# Side-chain edits to a minibinder against ribosomal protein bL17

The target was the large ribosomal subunit protein bL17 from Eubacteriales.

Target sequence: MAKYRKLSRTSSQRKALLRGQVTALLANGKIVTTEAKAKEVRKIAERLIAKAVKEKDNYEEIVVKAKVPCRDENGKRIKEVVDGKKVARYDLVDKTIKKDLPSRYHVRKEINKVLYTVTEGTKKKDRHKVDLCDKLFGEYAEKYATRNGGYTRIVKIGQRKGDGALEVILELV

Starting binder sequence: DDEDEIDEEDFRFTYMFFELQLRAMGFTDEEAARLFEKAVKQFRKRYPDDGSGEEFFEFIMKFIEDFRDEYEREHQ

All structures and binding effects described here came from a prediction model, not from laboratory measurement.

## The aromatic side chains of the first and third helices

The first candidate carried Phe17Trp in the binder's first helix. The starting design could not be placed reliably on the target, so the phenylalanine had no known partners. Introducing the edit was predicted to leave binding about the same, and it was not kept. The tryptophan lay against target Gly20, Thr23 and Ala24, where the larger ring apparently fitted without adding much.

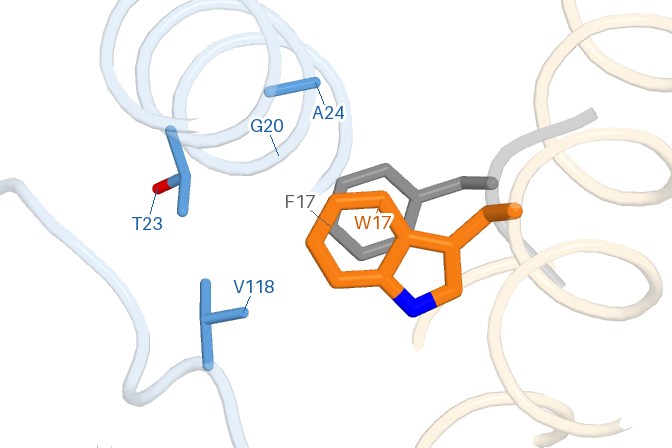
Phe17Trp beside target Gly20, Thr23, Ala24 and Val118, with the old side chain in gray, the new one in orange and target residues in blue. These views use one predicted model apiece and draw its polar contacts as dashes; the text follows the consensus of the predictions, so the two can differ.

Phe57Val changed a third-helix residue whose contacts were likewise unknown. Once it was introduced, the modelled interaction weakened. This candidate also lacked a reliable placement, so contacts could not explain the result, although valine offers less nonpolar surface and suits helices poorly.

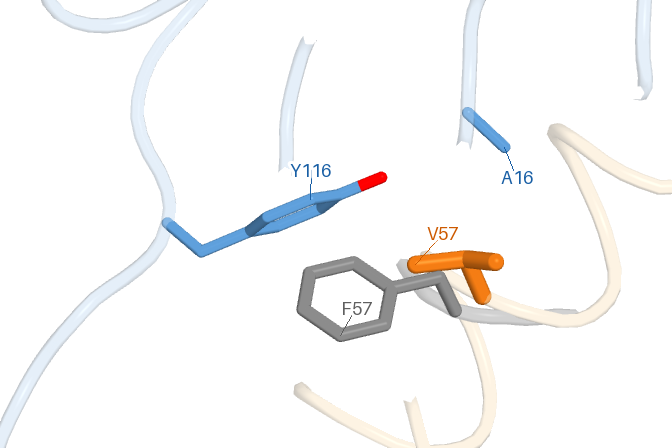
Phe57Val near target Ala16 and Tyr116, with the old binder laid onto the new pose.

## The end of the first helix and the following loop

Ala24Gly removed a methyl group, also without known partners, from the binder's first helix. Predicted binding rose, and this candidate became the best design so far. Gly24 lightly touched target Thr119 and Arg127. Having no side chain may have let the helix approach this target loop more closely.

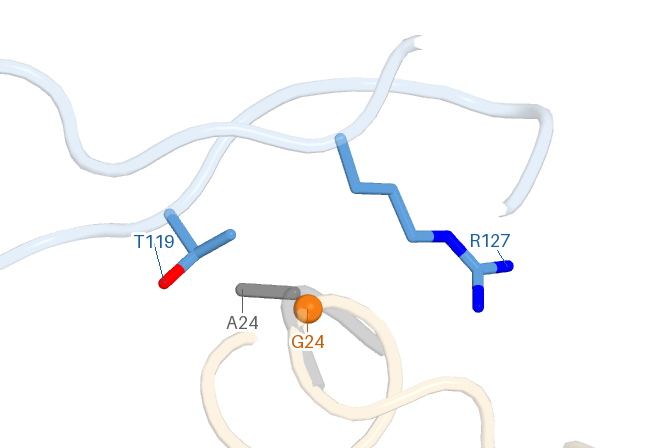
Ala24Gly near target Thr119 and Arg127, with the old binder laid onto the new pose.

The next candidate combined Leu20Met and Phe27Leu. Binder Leu20 had rested on target Val118, while Phe27, in the following loop, had no consistent target contact. Introducing the pair was predicted to raise binding greatly, and both edits were carried forward. Met20 grazed target Ala27, Asn28, Val118 and Thr119, while Leu27 also made no lasting contact. Binder Gln21 gained a hydrogen bond to the backbone of target Thr119, and binder Glu54 lost its packing on target Leu17. Flexible methionine may have eased the fit, but neither edit could be credited alone.

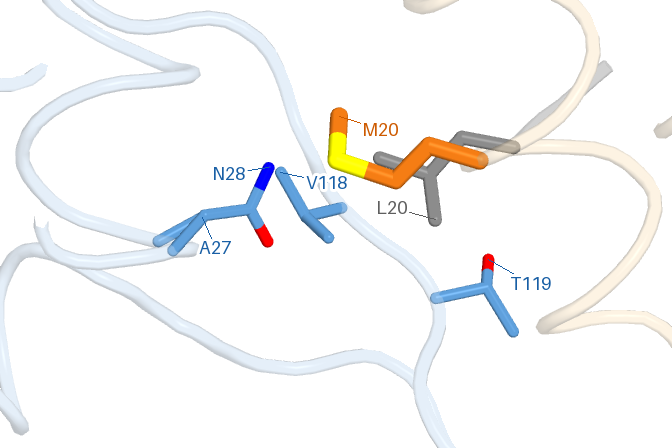
Leu20Met with target Ala27, Asn28, Val118 and Thr119.

## The glutamates of the first and third helices

Glu8Leu replaced a first-helix residue that had no persistent contact with the target. Once it was introduced, the computed interaction weakened sharply, and the binder could no longer be placed reliably. No lost contact of Glu8 accounted for this. Its negative charge may have stabilized the start of the helix or favored approach to this lysine- and arginine-rich target.

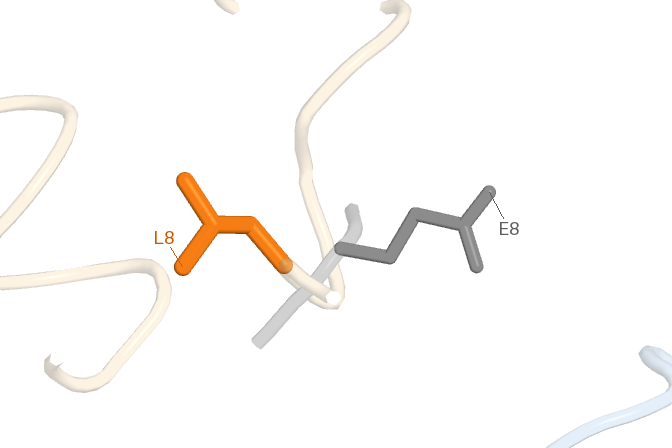
Glu8Leu, with no target residue close enough to be drawn.

Glu54Met altered a third-helix residue that packed on target Arg14 and Ala16 and hydrogen-bonded to the backbone of target Lys15, Ala16 and Leu17. Predicted binding fell far below that of the best design so far, and no dependable pose remained. A carboxylate can cap the exposed backbone NH groups at the start of a helix. Glu54 probably anchored the binder in this way, which methionine could not do.

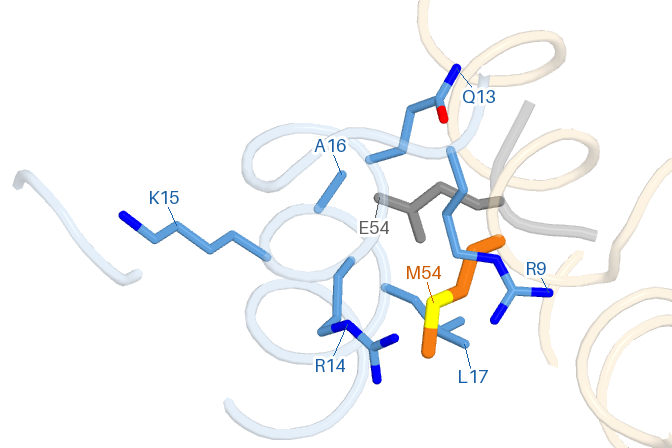
Glu54Met with target Arg9 and the stretch from Gln13 to Leu17.

## Contacts around the target's Val118 loop

Met20Thr shortened the binder side chain that grazed target Ala27, Asn28, Val118 and Thr119. Introducing it was predicted to lower binding. Thr20 made no lasting contact, binder Phe17 left target Tyr116, and binder Gln21 lost a hydrogen bond to the backbone of target Thr117. New packing of binder Gln21 on target Val118, and of binder Glu54 on target Lys15, did not compensate. Threonine was probably too short and polar for this position.

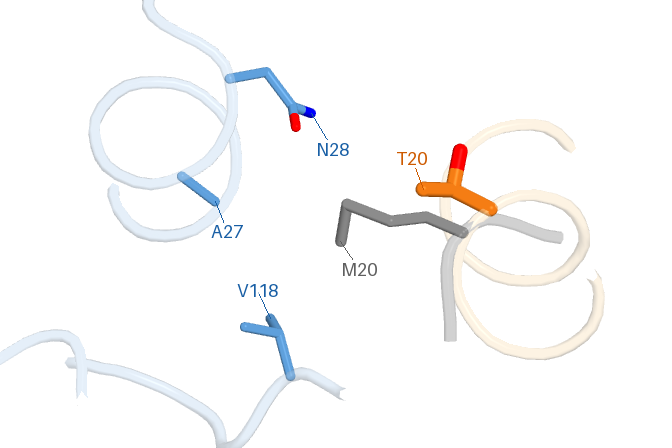
Met20Thr with target Ala27, Asn28 and Val118.

Gly24Tyr put a large ring where the binder's glycine had brushed target Thr119, Glu120, Gly121 and Arg127. Once it was introduced, the modelled interaction weakened. Tyr24 packed on target Val118, Thr119, Glu120 and Val130 and formed a backbone hydrogen bond with target Gly121, but the pose shifted. Despite further gains, including a salt bridge from binder Glu72 to target Arg127, binder Asp7 lost its salt bridge to target Lys37, and binder Gln21 and Met25 lost hydrogen bonds to target Thr119 and Arg127, respectively. As with alanine, a side chain here seemed to hinder the preferred fit.

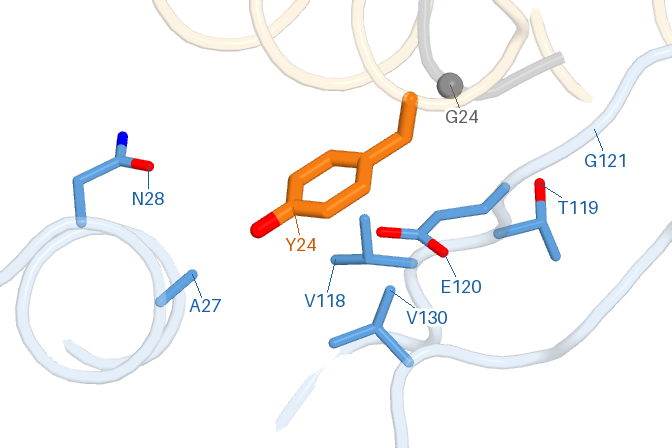
Gly24Tyr with target Ala27, Asn28, Val118 to Gly121, and Val130.

## The two ends of the first helix and the central face

Asp10Ile replaced a first-helix residue that packed on target Leu17 and formed a salt bridge with target Lys37. Predicted binding dropped steeply relative to the best design so far. The binder adopted a different pose, with Ile10 against target Leu7, Gln13 and Leu17. The salt bridge had probably helped to orient the helix, a role that nonpolar packing could not fill.

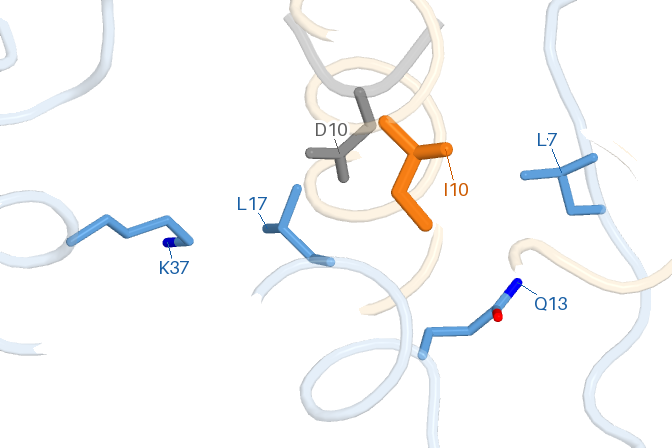
Asp10Ile with target Leu7, Gln13, Leu17 and Lys37.

Gly26Asn changed the binder's loop just after the first helix, where the glycine lightly touched target Arg127. Introducing it was predicted to reduce binding. Asn26 found no regular partner and the pose shifted, so that binder Met20 gained packing on target Ala24 while the backbone of binder Met25 lost its hydrogen bond to target Arg127. Glycine may have allowed the turn that best presented this backbone.

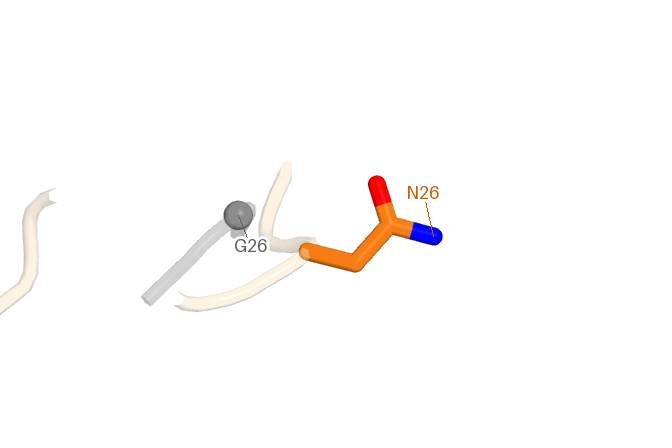
Gly26Asn, with the old binder laid onto the new pose and no target residue close enough to be drawn.

Met20Lys and Phe57Leu were tried together. Binder Met20 had grazed target Ala27, Asn28, Val118 and Thr119, while Phe57 packed on target Ala16, Leu17, Gly20 and Tyr116. Once both were introduced, the computed interaction weakened greatly, and no reliable placement was found. Lysine added positive charge near a basic target, and leucine offered less surface than the ring. Either could have been responsible, although the earlier valine also suggested a preference for phenylalanine at position 57.

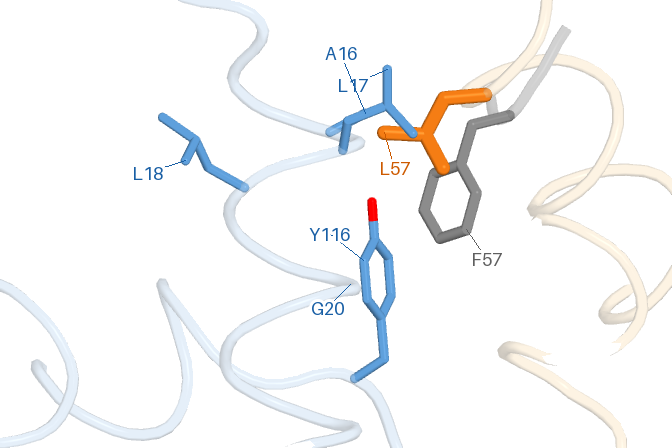
Phe57Leu with target Ala16, Leu17, Leu18, Gly20 and Tyr116, the variant laid onto the earlier design's pose.

## Charged residues at and beyond the rim

Asp29Glu lengthened an acidic side chain in the binder's second helix that had no consistent target contact. Predicted binding rose, and this candidate became the best design so far. Glu29 made no lasting contact either, and binder Gln21 lost its hydrogen bond to the backbone of target Thr119, so the contacts did not explain the gain. Glutamate's greater preference for helices may have contributed.

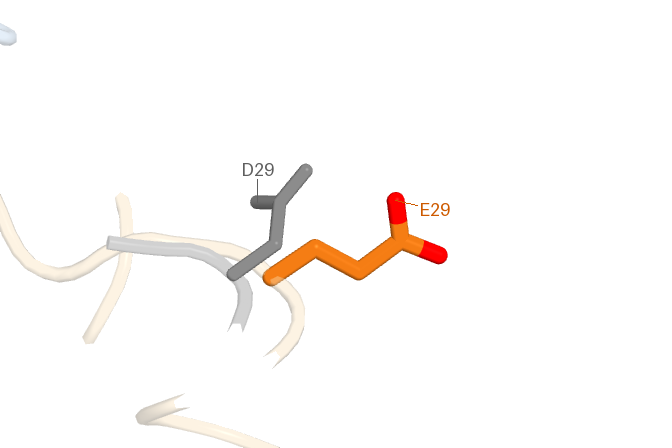
Asp29Glu, with no target residue close enough to be drawn.

Glu58Val replaced a third-helix residue that rested on target Ala16. Introducing it was predicted to lower binding. Val58 packed on target Gln13 instead. One turn away, binder Glu54 gained packing on target Leu17 but lost its packing on Ala16 and its hydrogen bonds to the backbone of Lys15 and Ala16. The branched valine may have disturbed the seating of this neighboring anchor.

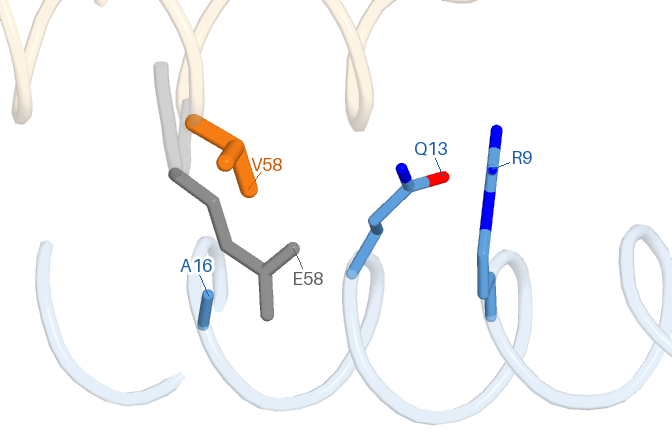
Glu58Val with target Arg9, Gln13 and Ala16.

Another candidate paired Asp7Pro with Arg12Asp. Binder Asp7, just before the first helix, formed a salt bridge with target Lys37. Binder Arg12 formed one with target Glu167 while lying near the like charge of target Arg160. Once the pair was introduced, the modelled interaction weakened. Pro7 had no stable contact, Asp12 only brushed Arg160, and binder Glu9 traded packing on target Thr33 for a hydrogen bond to target Thr34. Losing the salt bridges probably outweighed any relief of repulsion, though the edits' effects could not be separated.

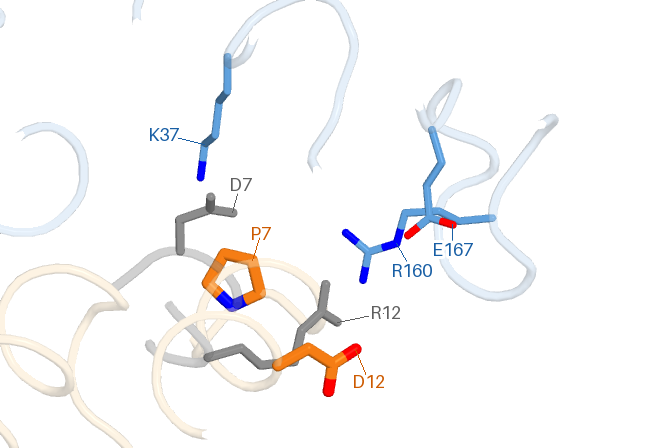
Asp7Pro and Arg12Asp with target Lys37, Arg160 and Glu167.

Asp7Pro was also combined with Glu8Leu, replacing the binder aspartate paired with target Lys37 and its neighbor, which had no regular partner. Predicted binding fell far below that of the best design so far. Pro7 again made no lasting contact, and Leu8 just reached target Arg160. Binder Glu58 gained a hydrogen bond to target Gln13, but binder Glu54 lost its packing on target Ala16 and its bonds to the backbone of Lys15 and Ala16. Glu8Leu had been very costly alone, so it probably contributed, while the proline's share remained unknown.

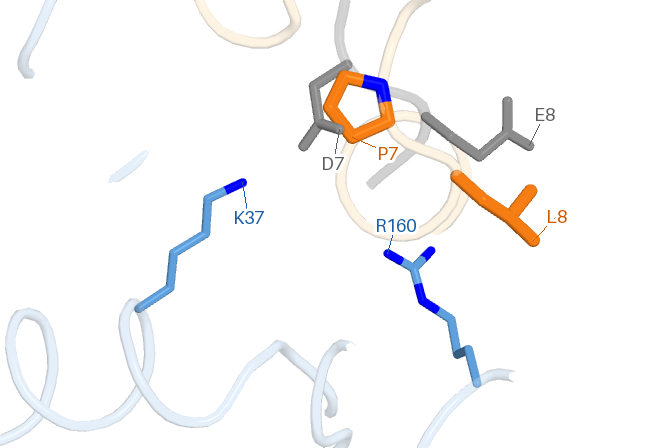
Asp7Pro and Glu8Leu with target Lys37 and Arg160.

## The interface as a whole

The best design overall carried Leu20Met, Ala24Gly, Phe27Leu and Asp29Glu. It was predicted to bind far better than the starting design, and its interface was modelled with confidence.

Final binder sequence: DDEDEIDEEDFRFTYMFFEMQLRGMGLTEEEAARLFEKAVKQFRKRYPDDGSGEEFFEFIMKFIEDFRDEYEREHQ

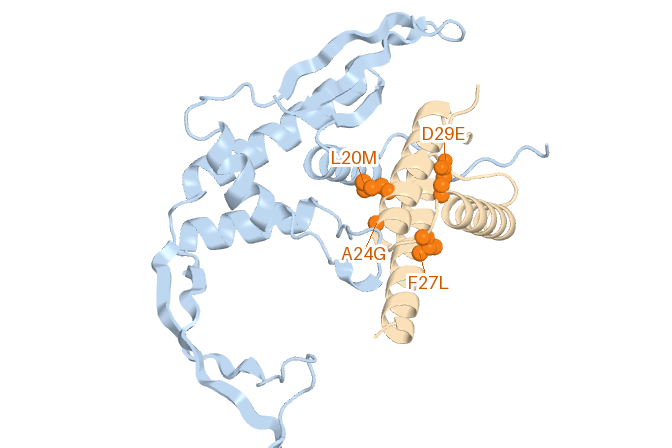
The whole final complex, with the target in pale blue, the binder in pale orange and the side chains that differ from the start as orange spheres.

The predictions favored acidic anchors on either side of a nonpolar center. Binder Glu54 engaged the backbone of target Lys15 to Leu17, apparently supported by binder Glu58. Binder Asp7, Glu9 and Asp10 paired with target Lys37, Asp10 also with target Arg14, and binder Arg12 with target Glu167. In the center, binder Phe13, Phe17 and Phe57 surrounded target Gly20, while Phe17, Phe57 and Met61 packed on target Tyr116. Aromatic rings suited this surface, although enlarging Phe17 brought no predicted benefit.

Near the target's Val118 loop, the predictions favored a long, uncharged side chain at binder position 20 and glycines at 24 and 26. Hydrogen bonds there linked binder Gln21, Gly24 and Met25 to target Thr117, Gly121 and Arg127, respectively. Binder Tyr71, Glu72 and His75 completed this edge against target Arg127, Lys129 and Lys124. The predictions argued against shrinking Phe57, adding bulk at either glycine, or trading the acids at binder positions 8, 10, 54 and 58 for nonpolar residues, even where the acid made no lasting contact with the target.